A surface that mixes hydrophobic side chains with arginines and exposed backbone poses a chemical problem: a binder must displace water without leaving polar groups unpaired. Here that surface belonged to the ERV/ALR domain of the rice FAD-linked sulfhydryl oxidase ERV1, and the binder was a nanobody. All structures and binding effects were computed, and none was measured.

Target sequence: APLTKEEVGRATWMLLHTIAAQFPDEPTRQQRRDARELMAIISRLYPCKECAEHFKEVLKANPVQAGSQAEFSQWLCYVHNVVNRSLGKPIFPCQRVNARW

Starting nanobody: ELQLVESGGGLVQAGGSLTVSCAASGFTFSILSMGWSRQAPGKERELVAMISDRGGTDYADTVEGRFTISRDNAKNTLYLQMNSLKPEDTAMYYCVAVKEDTSKKIYGFKFYWGQGTQVTVSG

Here is the predicted structure of the unmutated complex.
């Protein structure tokens, strides 16, 4: 059966946080560009039109920060909370606890 | 300024129930996102449950179905009802609150933690 919006969202955030946890401490210029492009592509291809439009607005207000692993992980946590806030979902503490990668 | 004080911890037998509370002061309670984390000896702190200012909830897989988070905005109090307790639920339970920074110029969620209340499940 097709995944629900909630399941797709959960899986997407899991993937993104995993990518951020493994992002280099000193990324190359190409790696920083890849992070920015990934977010932009998600905002265009995400399979929920209203979700995608909202994410575009969030990215416009909060440009991707991918100068280091720490910066990217914290930026992603912030953006996740911005999205959760707009959906009436809880805001989570931004701890870098998943270093098992 | 924002202060969080937990209470209600104690010793309980496996299979039993317990409610822990968190009293908040020094800020407008009704606009906070709040929750509970726990830390067992020798383990990392684990987020257990969160509740938004609009009542939306989220639970860790390990407690879903057994624990219920709730808030009483009139009393500025957060609750965690814990049922069907297991020895692995033994931990120090911490209240957490999140203040939003509404400034457009900076990224900002600020996190406040209480001192914790000990829950011990024997059996």
């Amino acid at each position: 059966a097709p995944l629900t919006k909630e399941e797709v969202g959960r899986a997407t955030w899991m993937l993104l946080h995993t990518i951020a946890a493994q992002f280099p401490d000193e990324p190359t210029r190409q790696q920083r560009r890849d992070a920015r492009e990934l977010m932009a592509i998600i905002s265009r291809l995400y399979p929920c039109k209203e979700c995608a439009e909202h994410f575009k607005e969030v990215l416009k207000a909060n440009p991707v920060q991918a100068g280091s692993q720490a910066e990217f992980s914290q930026w992603l946590c912030y953006v996740h909370n911005v999205v959760n806030r707009s959906l009436g979902k809880p805001i989570f503490p931004c701890q870098r606890v998943n270093a098992r990668w | 300024e924002l202060q969080l004080v937990e209470s209600g911890g104690g010793l309980v037998q496996a299979g039993g129930s317990l409610t822990v509370s968190c009293a908040a002061s020094g800020f407008t309670f009704s606009i906070l996102s709040m929750g509970w984390s726990r830390q067992a000896p020798g383990k990392e702190r684990e987020l257990v449950a969160m509740i938004s200012d609009r009542g939306g909830t989220d639970y860790a897989d390990t407690v879903e179905g057994r624990f219920t988070i709730s808030r009483d905005n009139a009393k500025n109090t957060l609750y965690l009802q814990m049922n069907s307790l297991k020895p692995e639920d033994t931990a120090m339970y911490y209240c957490v609150a999140v203040k939003e920074d509404t400034s457009k110029k900076i990224y900002g969620f600020k996190f406040y933690w209480g001192q914790g209340t000990q829950v011990t499940v024997s059996g």

Numbering ran sequentially along each chain, without an antibody scheme. All mutations were in the binder, each variant being built on and compared with the best so far, the working design.

The first variant introduced S30K in CDR1. The starting design could not be placed reliably, so the serine's contacts were unknown. Predicted affinity increased greatly, and this became the working design. Binder K30 had no consistent target partner, so its contacts did not explain the gain.

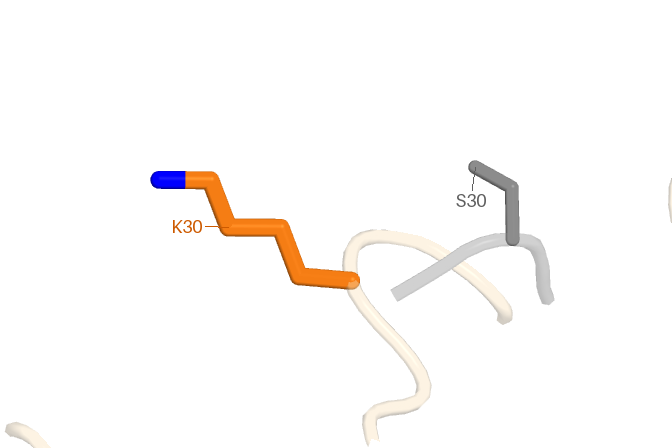
S30K, with the preceding binder superposed on the variant's pose: old side chain gray, new orange, and target residues (none close enough here) blue. Throughout, dashed lines are the polar contacts of just the one model drawn; only those that persist from model to model count as bonds in the text.

F111I replaced a CDR3 phenylalanine that lay against target I91, F92 and P93. The variant came out behind in the prediction. Isoleucine reached target P93 and Q95, while binder L47 and M50 left target F92. New salt bridges elsewhere apparently could not offset the reduced hydrophobic cover.

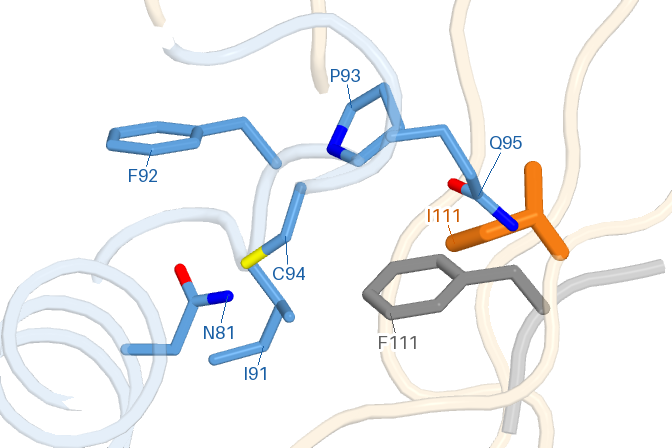
F111I beside target N81 and I91 through Q95.

R54Y and G56N in CDR2 were combined with E100W in CDR3. The arginine had rested on target G88, the glycine had grazed target G88 and P90, and the glutamate had paired with target R85. Together they were predicted to be harmful. The nanobody sat differently, with Y54 hydrogen-bonded to the backbone of target G67, N56 brushing target R32, and W100 against target A70, E71 and Q74. No single mutation could be blamed.

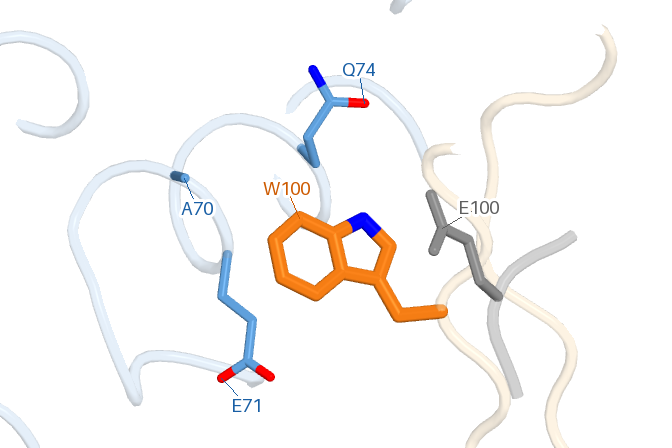
E100W near target A70, E71 and Q74, with the preceding binder superposed.

S33W changed a CDR1 serine that hydrogen-bonded to the backbone of target I91. Predicted affinity decreased sharply, and no reliable binding geometry remained. The indole was probably too bulky for the hydroxyl's place.

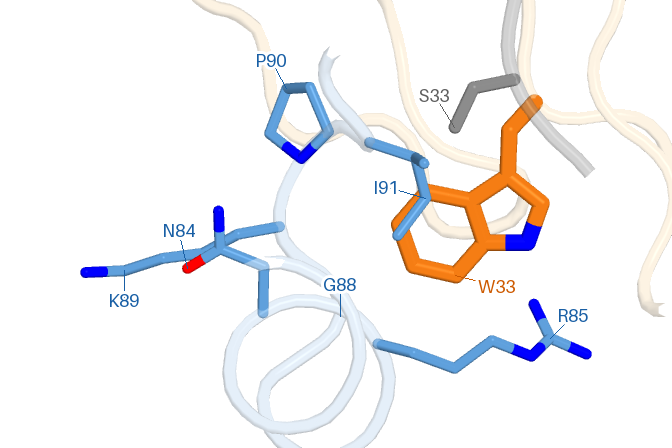
S33W with target N84, R85 and G88 through I91.

F111L revisited the ring contacting target I91, F92 and P93. It was predicted to be damaging. Leucine retained only target P93, and the salt bridges from binder D58 and E100 gave way to others. Neither aliphatic replacement seemed to match the broad aromatic face.

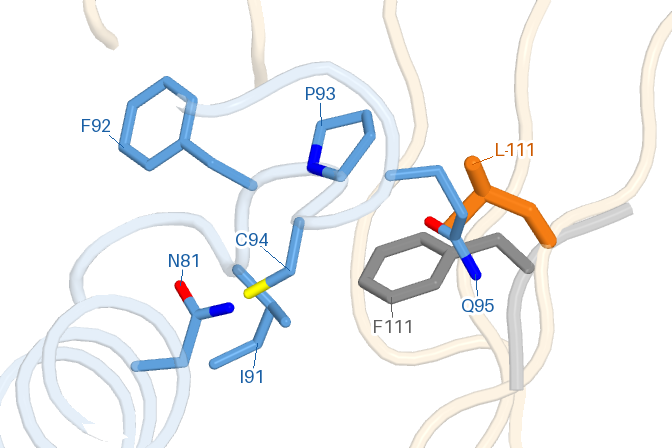
F111L beside target N81 and I91 through Q95.

S33K and F109Y altered the serine bonded to target I91 and a CDR3 ring lying on target Y78, N81 and I91. The pair fell behind in the prediction. In a changed pose, binder K33 hydrogen-bonded to target Q65 and formed a salt bridge with target E71, while binder Y109 met target Q65, E71, Q74, W75 and Y78. This alternative surface seemed a poorer fit, though either mutation could have caused the move.

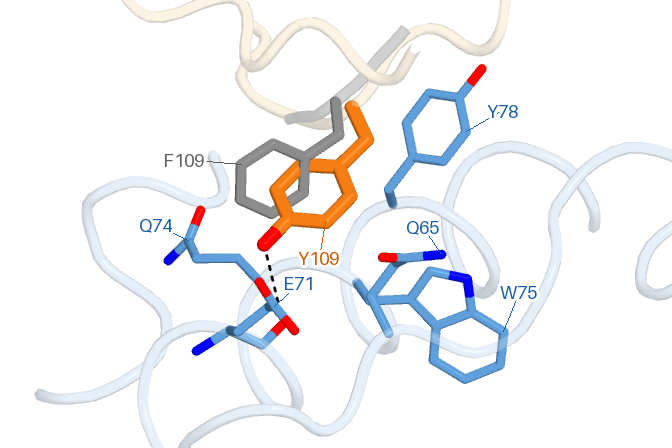
F109Y among target Q65, E71, Q74, W75 and Y78, with the preceding binder superposed.

R54G removed the side chain resting on target G88. Predicted affinity decreased. Glycine made no lasting contact, and despite gains elsewhere, binder S52 left target K89 and binder E100 lost its bridge to target R85. Added flexibility may have unsettled CDR2.

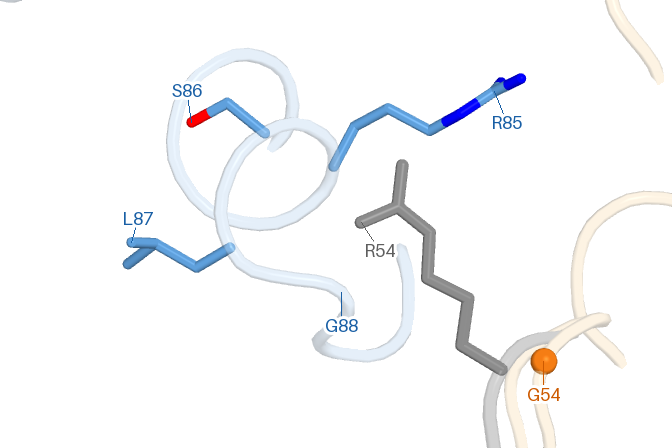
R54G beside target R85 through G88.

R54Y, now alone, exchanged the same arginine at target G88 for an aromatic residue. It was predicted to be slightly harmful. Tyrosine only skimmed that glycine, while binder Y107 gained a hydrogen bond to target Q74. A large side chain perhaps preserved the loop's shape better than none.

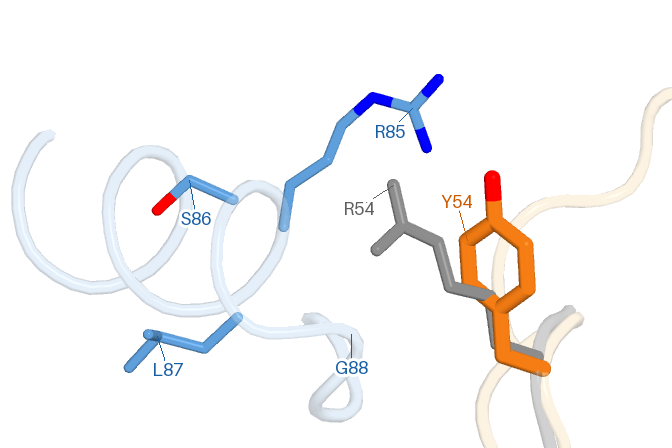
R54Y beside target R85 through G88.

S33T and D58T replaced the serine bonded to target I91 and a CDR2 aspartate that touched target F92 and paired with target R100. The variant came out far behind in the prediction and could not be placed reliably. Crowding by the added methyl at binder position 33, loss of the charge pair, or both could have been responsible.

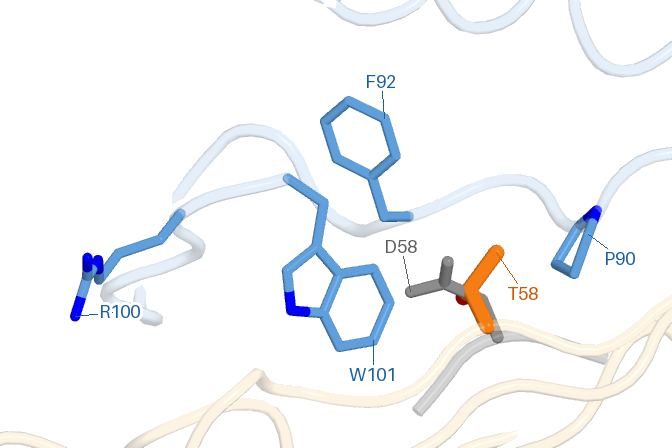
D58T with target P90, F92, R100 and W101.

G108Y added a ring where a CDR3 glycine had grazed target Y78. The mutation was predicted to be harmless but offered no clear gain, and it was not kept. Tyrosine settled against target Y78, a contact possibly offset by binder S52 and R54 leaving target K89 and G88.

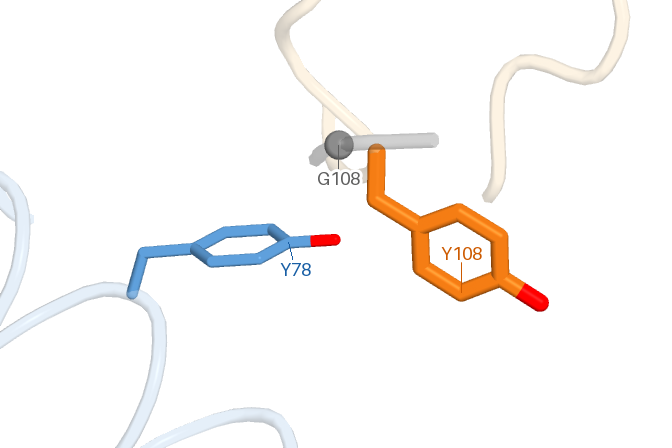
G108Y beside target Y78.

K30S and R54G reverted the lysine, which had no consistent partner, and removed the arginine at target G88. Predicted affinity decreased steeply, leaving no dependable pose. Because R54G alone had cost less, the result supported an indirect role for binder K30.

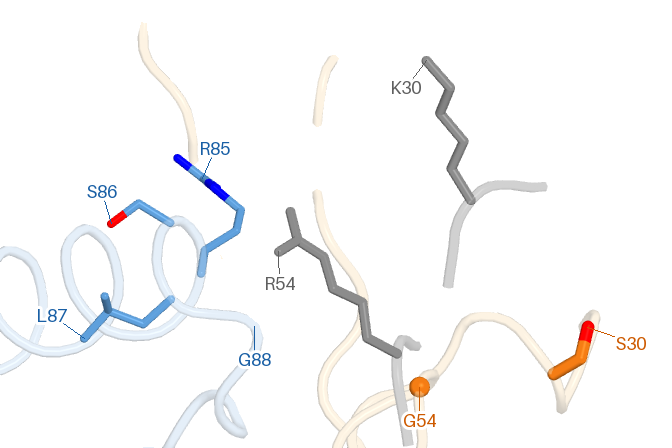
R54G and K30S, with target R85 through G88.

V98I enlarged a CDR3 valine that lay on target I91. The change was predicted to be damaging. Isoleucine spanned target I91, F92 and P93, but binder D58 and E100 lost their bridges to target R100 and R85. In this background, the extra bulk may have shifted the interface at their expense.

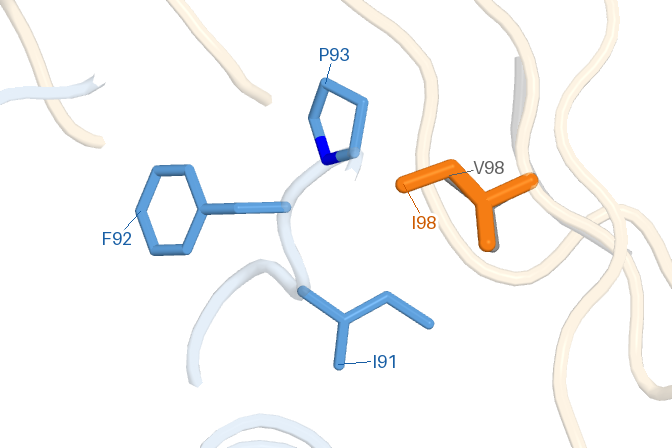
V98I against target I91, F92 and P93.

G56S and S103G changed the glycine grazing target G88 and P90 and a CDR3 serine without a regular partner. The pair came out slightly ahead in the prediction and joined K30 in the working design. Binder S56 brushed target G88, K89 and P90, while binder G103 remained unengaged. These faint contacts did not establish which mutation helped.

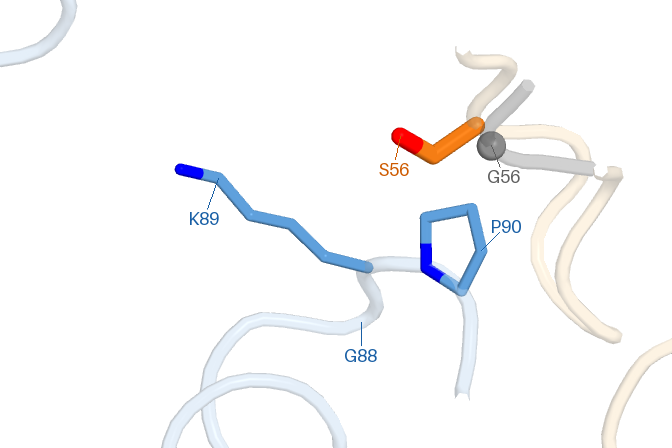
G56S beside target G88, K89 and P90.

M34E in CDR1 was combined with V98I and I106P in CDR3. Of the old residues, only the valine had consistently touched the target, at I91. The combination was predicted to be advantageous and was carried forward. Binder I98 again spanned target I91 through P93, now with both salt bridges intact, and binder F111 traded target I91 and F92 for C94. Binder E34 and P106 made no lasting contacts, but either or both may have helped the loops accommodate isoleucine.

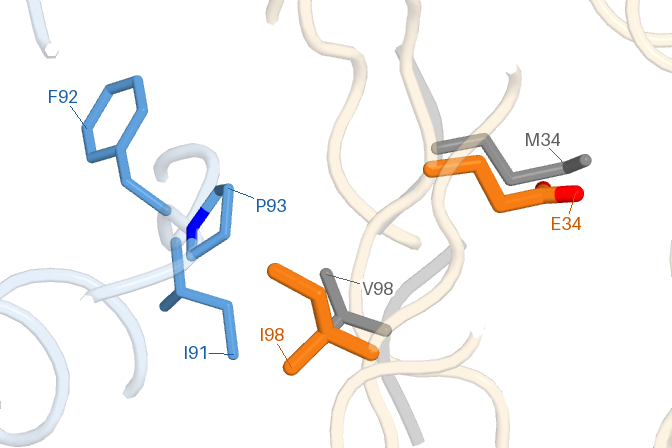
V98I and M34E, with target I91, F92 and P93.

S56I and P106V replaced the serine brushing target G88 through P90 and the unengaged proline. Predicted affinity decreased slightly. Binder I56 lay on target P90 and binder V106 grazed target Y78, added contacts that did not account for the decline.

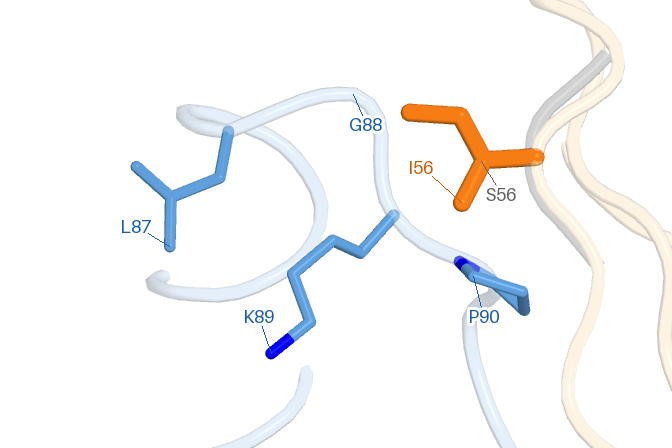
S56I beside target L87 through P90.

The best design overall carried S30K, M34E, G56S, V98I, S103G and I106P. It came out far ahead of the start in the prediction, with an interface modelled at moderate confidence.

Final nanobody: ELQLVESGGGLVQAGGSLTVSCAASGFTFKILSEGWSRQAPGKERELVAMISDRGSTDYADTVEGRFTISRDNAKNTLYLQMNSLKPEDTAMYYCVAIKEDTGKKPYGFKFYWGQGTQVTVSG

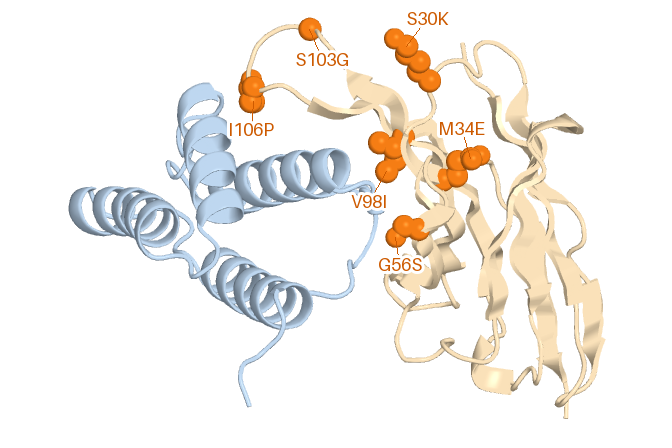
The final complex, with the target pale blue, the binder pale orange and side chains differing from the start as orange spheres.

Overall, the predictions favored hydrophobic cover of target I91, F92 and P93, supplied by binder L32, L47, M50, V96, I98, F109, F111 and W113. Around it, they favored a small hydrogen-bonding serine at binder position 33 and acidic binder residues, D58 and E100, facing target R100 and R85. Within the binder, they preferred phenylalanine at 111, arginine at 54 and lysine at 30, while isoleucine at 98 was favored only alongside E34 and P106. They argued against bulk at 33, aliphatic residues at 111, glycine at 54, and extra packing gained at the expense of the D58 and E100 salt bridges.